# Mutating a minibinder against the TrpR-like protein YerC/YecD

Target, YerC/YecD from Bacillota (possibly one domain of it): MEKIRHRDEELFYDAILTLKTPADCRAFFEDICTIKELQSIAQRFRVAYLLDEGRNYLEVSEETGASSATISRVNRCLNYGSGYRKALDNLKKEDKTDDDGSDLEK

Starting binder, 82 residues: SKEKKREEAIRLVVFLLKKLMGEEKAEEFKKSIEGKSNEEALGIIKEYLKELRKEIEKVEDEDGKDFYENASKQAIEAMKQA

This is the structural model for those sequences.
């Protein structure tokens, strides 16, 4: 069971790493997720995003509709894990690069 | 703003009281804090959070318990910034 799960995960990660555009991501995740699954995944990331901005738990709950359990789990992952933090840091770097690039290109 | 921080703290405490102790307790809190200075309000919030802590300890869902504990801390922090 655990060995099979690891192999499946490695193939999945390799597939994700081939996605180059938002359109690629939409097509892939719409194929492999139900609507509810994709909404749940997107909701968890938005919770992480808002928590990282310093929004309080009530604000995050009201804006996302996420359960208290979801917000708690995401907050723990944000504080003690690395996945949300790395993705958020990468998004901030890309945002800065786009802004700088636009300014420079005129 | 300072006014937004006070409101933020009050909304957090009201939410916790409604969830864990009922509507009547939340209304009692809102009345007790009405017209109080920010320093007095902080004291009142701390007293209500003492009661809330006892209810939070009874929560069996660890993720829910963690949520309520963190929301409590956010309420105190927000009121201190008011």
């Amino acid at each position: 069971m655990e060995k099979i799960r690891h192999r499946d995960e490695e193939l999945f990660y390799d597939a994700i790493l081939t996605l180059k555009t938002p359109a690629d991501c939409r097509a892939f995740f719409e194929d492999i997720c139900t609507i509810k699954e994709l909404q749940s995944i997107a909701q968890r990331f938005r919770v992480a995003y808002l928590l990282d901005e310093g929004r309080n738990y009530l604000e995050v709950s009201e804006e996302t509709g996420a359960s208290s359990a979801t917000i708690s789990r995401v907050n723990r992952c944000l504080n003690y894990g690395s996945g949300y933090r790395k993705a958020l840091d990468n998004l901030k770097k890309e945002d800065k690069t786009d802004d700088d690039g636009s300014d420079l290109e005129k | 703003s300072k006014e937004k921080k006070r409101e933020e703290a009050i909304r957090l405490v009201v939410f916790l009281l409604k969830k864990l102790m009922g509507e009547e307790k939340a209304e009692e809190f809102k009345k007790s804090i009405e017209g109080k200075s920010n320093e007095e309000a902080l004291g009142i919030i701390k007293e209500y959070l003492k009661e809330l802590r006892k209810e939070i300890e009874k929560v069996e869902d660890e993720d829910g318990k963690d949520f309520y504990e963190n929301a409590s801390k956010q309420a105190i922090e927000a009121m201190k910034q008011a």

The target site comprised loop residues Arg55 and Asn56, a helical patch around Tyr57, Leu58 and Glu62, and a helical stretch from Ser68 to Arg76. The binder met it with helices 1 and 4. All structures and binding outcomes here were computed, and none was measured.

Each mutant was built on and compared with the template, the best design up to that point. Mutations always refer to the binder.

## p.Leu12Val, p.Asp63Asn and p.Gln74Leu

Binder Leu12 packed against target Asn56. Binder Asp63 formed salt bridges with target Arg73 and Arg76, while Gln74 lay against target Asn56 and Tyr57, hydrogen-bonding to the latter's backbone.

The mutant ranked far worse, with no reliable binding pose. Removing a charge and a hydrogen-bonding amide together may have been too much, but no single mutation could be blamed.

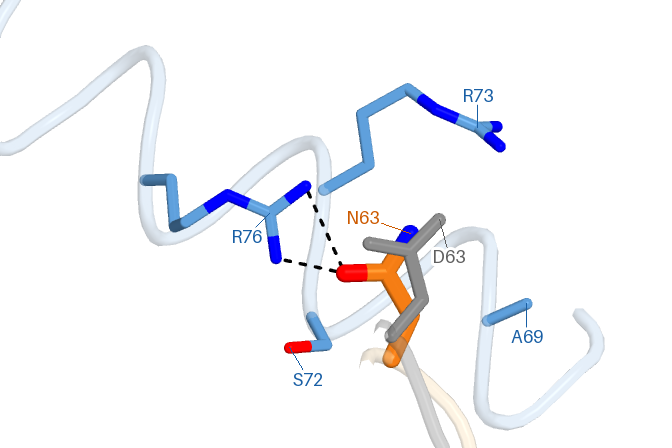
p.Asp63Asn beside target Ala69, Ser72, Arg73 and Arg76, with the old side chain gray, the new one orange and target residues blue. In every panel, a dashed line is a polar contact in that particular model; the text counts only contacts that most of the models share.

## p.Phe67Leu and p.Gln74Tyr

Binder Phe67 nestled against target Tyr57, Ser68 and Ile71, and Gln74 held Tyr57's backbone.

This pair underperformed badly in silico and could not be placed with confidence. Leucine offers less surface than a phenyl ring and tyrosine is bulkier than glutamine, so either could have spoiled the fit.

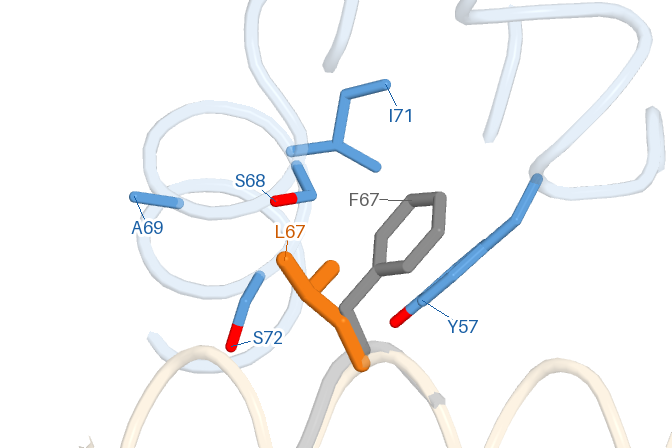
p.Phe67Leu overlaid on the template's pose, near target Tyr57, Ser68 and Ile71.

## p.Ile56Gly and p.Gly64Glu

Binder Ile56, in helix 3, had no lasting target contact, and Gly64, in helix 4, only grazed target Ser68.

The mutant outperformed the template by a wide margin in silico and replaced it. Gly56 made no steady contact and Glu64 just brushed target Ser68 and Ala69, but binder Ala71 now packed against target Tyr57. Glutamate favors helices more than glycine does, so helix 4 may have settled better, though the mutations were not separated.

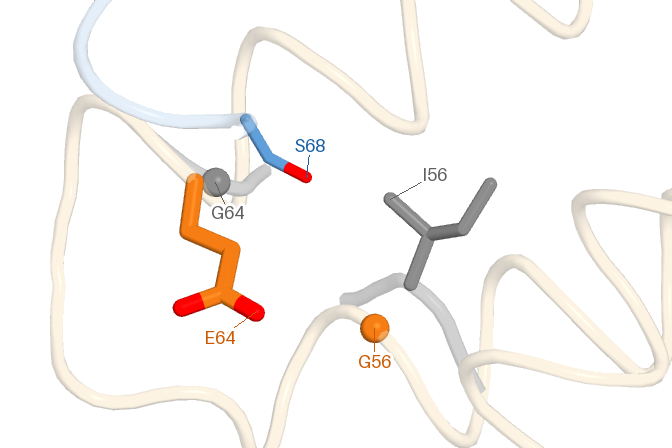
p.Gly64Glu and p.Ile56Gly, shown with target Ser68.

## p.Asp66Glu

Binder Asp66 hydrogen-bonded to target Ser72 and paired with target Arg76.

The longer acid ranked better and was carried forward. Glu66 kept the salt bridge but lost the hydrogen bond. Its extra methylene may have allowed an easier reach to the arginine, and it also suits a helix better.

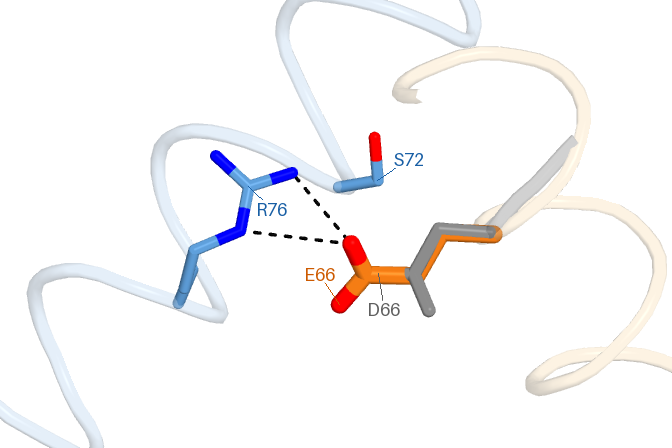
p.Asp66Glu beside target Ser72 and Arg76.

## p.Phe67Arg

Here only binder Phe67 changed, giving up the ring that sat against target Tyr57, Ser68 and Ile71.

The result ranked far worse, and no dependable pose emerged. A flexible, charged side chain probably could not replace a flat hydrophobic ring in this largely nonpolar spot.

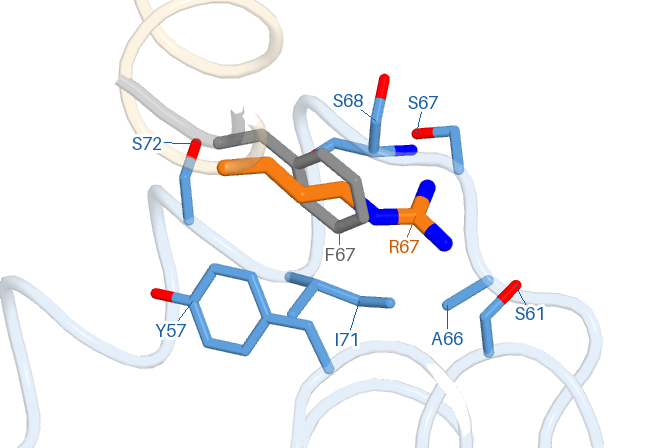
p.Phe67Arg overlaid on the template's pose, near target Tyr57, Ser68, Ile71 and Ser72.

## p.Arg11Lys and p.Gln74Glu

Binder Arg11 lay on target Leu58 and formed a salt bridge with Glu62. Binder Gln74 contacted target Asn56 and Tyr57.

Conservative as both mutations were, the mutant underperformed heavily in silico. Lys11 lost the salt bridge and scarcely reached Leu58, and binder Leu12 left Asn56. Glu74 kept glutamine's contacts, which points toward a loosened helix 1, although the added charge could also have hurt.

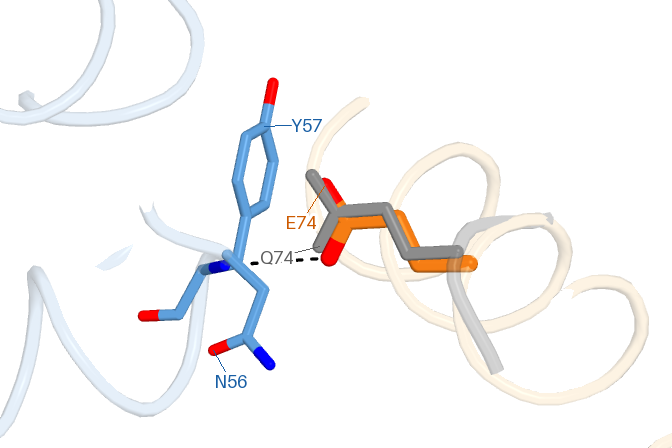
p.Gln74Glu beside target Asn56 and Tyr57.

## p.Asp63Val

Besides its salt bridges to target Arg73 and Arg76, binder Asp63 packed on Ala69 and Arg73 and used its backbone to hydrogen-bond to Ser72.

Valine ranked worse. It packed against target Ala69, Ser72 and Arg73 and kept the backbone bond, while binder Phe67 gained another to Ser72. These additions apparently did not repay the lost charge pairing.

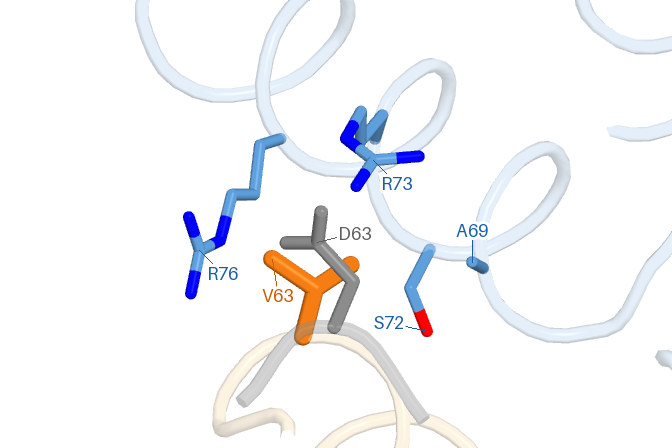
p.Asp63Val among target Ala69, Ser72, Arg73 and Arg76.

## p.Glu66Asp and p.Ala71Val

Binder Glu66 paired with target Arg76, and Ala71 rested against target Tyr57.

Together, the mutations ranked far worse. Asp66 kept the salt bridge and regained its bond to target Ser72. Val71 still touched Tyr57, but binder Asn70 lost its hydrogen bond to that residue. Aspartate had already been the poorer option at 66, and branched valine may have added to the cost by crowding the tyrosine.

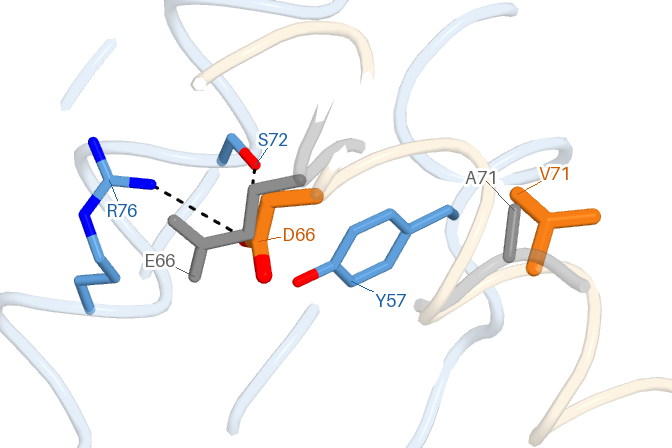
p.Glu66Asp and p.Ala71Val with target Tyr57, Ser72 and Arg76.

## p.Arg11Lys and p.Gln74Tyr

Binder Arg11 engaged target Leu58 and Glu62, while Gln74 spanned target Asn56 and Tyr57.

In silico, this combination underperformed severely. Lys11 again lost the salt bridge, and Tyr74 touched only Asn56, without the backbone bond. Binder Leu12 came away from target Asn56 and Leu58, and Ala71 from Tyr57, suggesting that both helices had lost their seating.

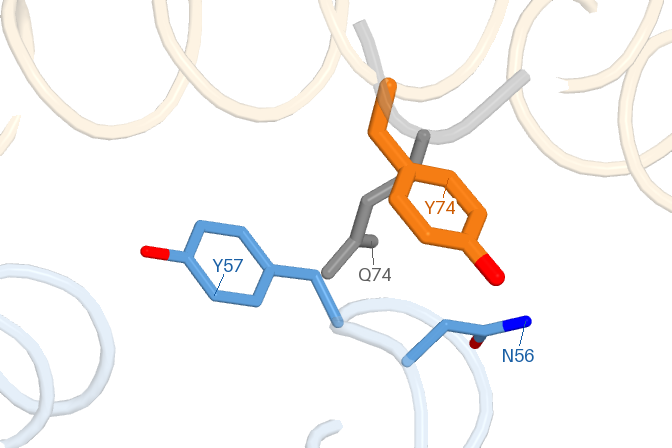
p.Gln74Tyr beside target Asn56 and Tyr57.

## p.Leu12Val and p.Glu64Asp

In this template, binder Leu12 reached both target Asn56 and Leu58, while Glu64 skimmed target Ser68 and Ala69.

The mutant ranked worse. Val12 retained only Leu58, and binder Glu8 sat near the like-charged target Glu59. Asp64 gained hydrogen bonds to Ser68 and the Ala69 backbone, but reduced packing, repulsion or aspartate's lower helix preference may have outweighed them.

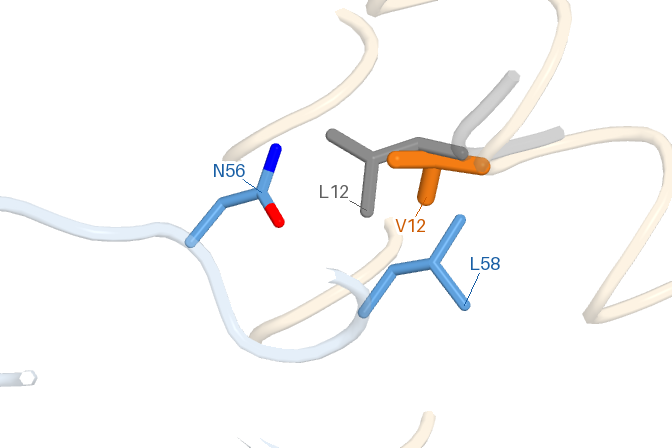
p.Leu12Val beside target Asn56 and Leu58.

## p.Leu12Met and p.Gln74Ser

Binder Leu12 covered target Asn56 and Leu58, and Gln74 reached the backbone of target Tyr57.

This mutant ranked far below the template. Met12 preserved both contacts, whereas Ser74 lost Tyr57 and hardly met Asn56. Serine's short reach was therefore the likelier cause.

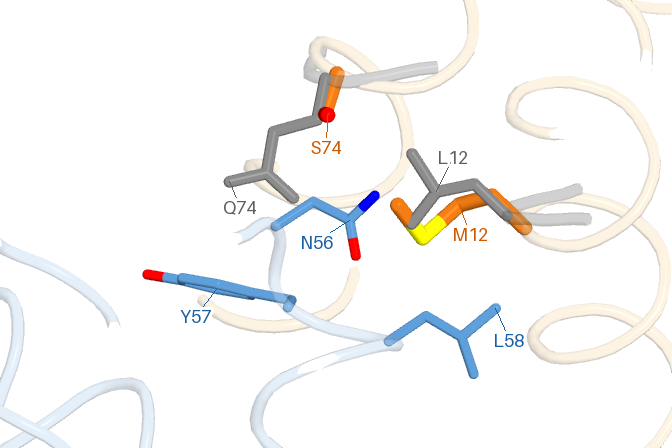
p.Leu12Met and p.Gln74Ser with target Asn56, Tyr57 and Leu58.

## p.Arg11Glu, p.Phe15Leu and p.Gln74Arg

Binder Arg11 and Phe15 both packed against target Leu58, with Arg11 also pairing with Glu62. Binder Gln74 lay on target Asn56 and Tyr57.

The triple mutant greatly underperformed in silico, leaving its pose uncertain. Glu11 would be expected to repel Glu62, Leu15 to cover less of Leu58, and Arg74 to fit poorly in glutamine's place. Their shares could not be separated.

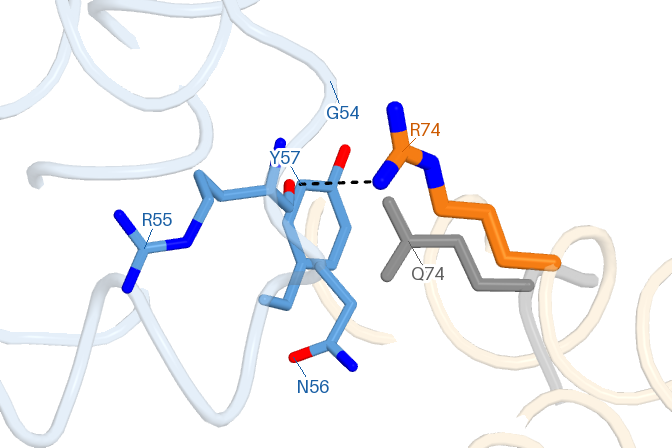
p.Gln74Arg near target Gly54, Arg55, Asn56 and Tyr57.

## p.Leu12Gln, p.Lys46Leu and p.Asn70Ile

Binder Leu12 touched target Asn56 and Leu58, and Lys46, in helix 3, had no steady partner on the target. Binder Asn70 both packed against and hydrogen-bonded to target Tyr57.

The mutant ranked about level with the template, which was retained. Gln12 kept both contacts, Leu46 gained none, and Ile70 packed on Tyr57 without the hydrogen bond. That bond seemed dispensable, though opposing effects may have canceled out.

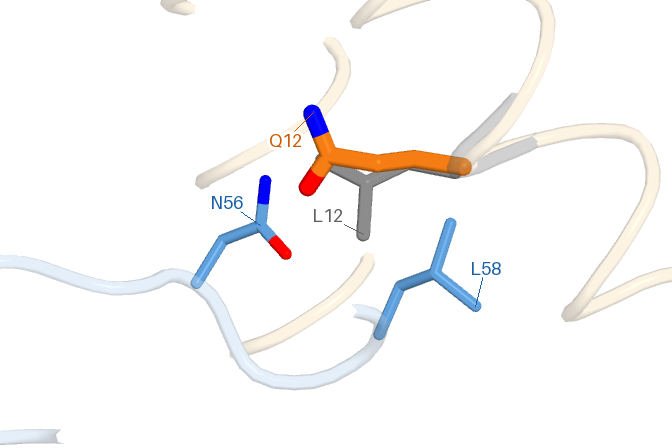
p.Leu12Gln beside target Asn56 and Leu58.

## p.Leu12Val, p.Asp63Leu and p.Glu64Gln

Binder Leu12 spanned target Asn56 and Leu58, Asp63 paired with target Arg73 and Arg76, and Glu64 lightly touched target Ser68 and Ala69.

The combination underperformed in silico. Leu63 packed broadly against target Ala69, Ser72, Arg73 and Arg76, and Gln64 remained peripheral. Val12 lost Asn56, binder Ala71 left target Tyr57, and binder Glu8 again neared target Glu59. As with valine at 63, extra packing seemed a poor trade for salt bridges, though the other mutations may have contributed.

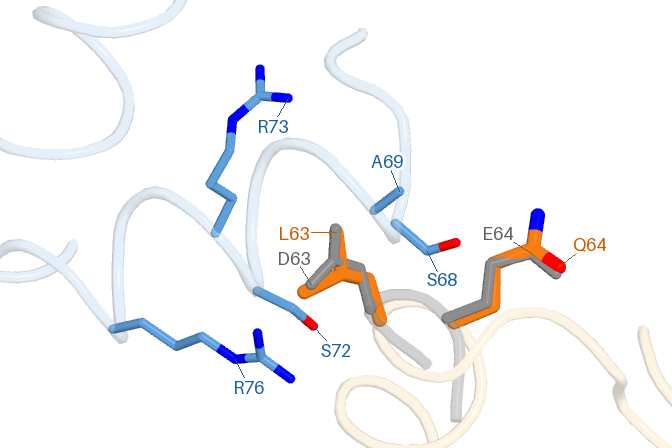
p.Asp63Leu and p.Glu64Gln with target Ser68, Ala69, Ser72, Arg73 and Arg76.

## p.Lys19Pro, p.Phe67Met and p.Gln74Ala

Binder Lys19, in helix 1, only brushed target Ser68. Binder Phe67 sat against target Tyr57, Ser68 and Ile71, and Gln74 bonded to Tyr57's backbone.

The mutant ranked much worse and yielded no trustworthy pose. Proline can break a helix, methionine lacks the ring and alanine cannot supply the side-chain hydrogen bond, so any of them could have been responsible.

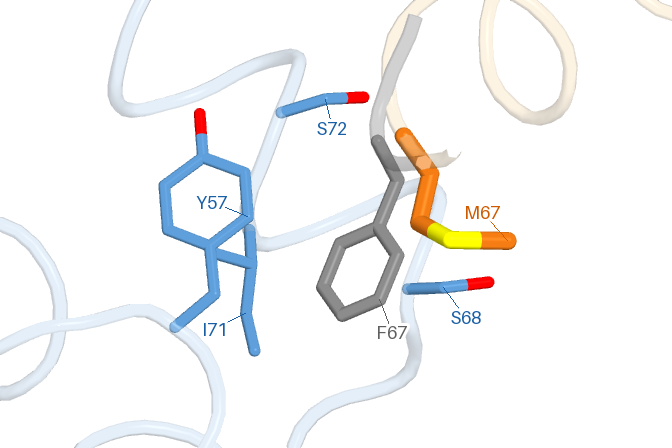
p.Phe67Met overlaid on the template's pose, near target Tyr57, Ser68, Ile71 and Ser72.

## p.Arg53Leu, p.Asn70Ile and p.Ser72Ala

Neither binder Arg53, in helix 3, nor binder Ser72, in helix 4, contacted the target consistently. Binder Asn70 packed on and hydrogen-bonded to target Tyr57.

This mutant outperformed the template in silico, and all three mutations were kept. Ile70 packed against Tyr57, while Leu53 and Ala72 made no steady target contact. Hydrophobic cover for the tyrosine or a steadier helix may have helped. Ile70 had also appeared in a mutant that ranked level, so it could not be given sole credit.

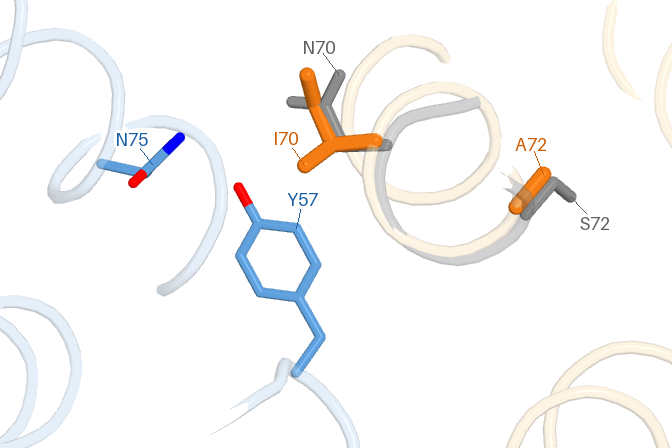
p.Asn70Ile and p.Ser72Ala with target Tyr57 and Asn75.

## The best design and what the target wants

Best design overall: SKEKKREEAIRLVVFLLKKLMGEEKAEEFKKSIEGKSNEEALGIIKEYLKELLKEGEKVEDEDEKEFYEIAAKQAIEAMKQA

It carried p.Arg53Leu, p.Ile56Gly, p.Gly64Glu, p.Asp66Glu, p.Asn70Ile and p.Ser72Ala, and ranked far better than the start, with a confidently predicted interface.

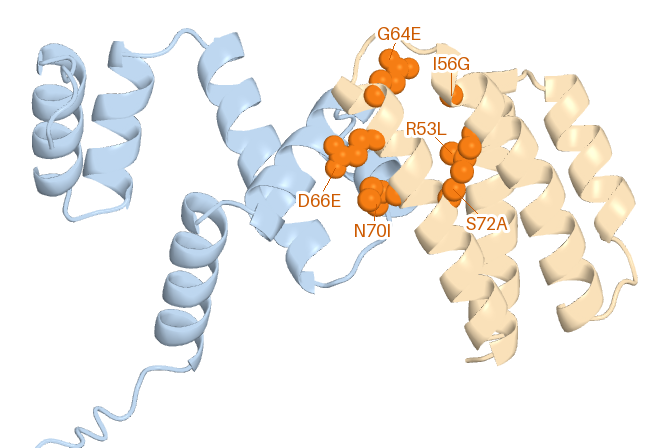
The final complex, with the target pale blue, the binder pale orange and side chains that differ from the start as orange spheres.

The predictions favored surrounding target Tyr57 with binder helix 4: phenylalanine at 67, isoleucine or asparagine at 70, a small alanine at 71, and glutamine at 74 to reach the tyrosine's backbone. Every mutant that replaced Phe67 or Gln74 ranked far worse, although only p.Phe67Arg was tested alone.

Target Arg73 and Arg76 called for acids on the binder, with aspartate preferred to hydrophobic residues at 63 and glutamate to aspartate at 66. On helix 1, the favored designs kept Arg11 for target Glu62 and Leu58, Phe15 for Leu58, Glu8 hydrogen-bonded to Asn56, and a side chain at 12 long enough to span Asn56 and Leu58.

The computed results argued against trading salt bridges for packing, putting charge at binder position 67 or shortening the side chains at 11, 12 and 74. Extra hydrogen bonds did not by themselves signal better predicted binding, and both improvements at several positions at once included residues with little or no target contact.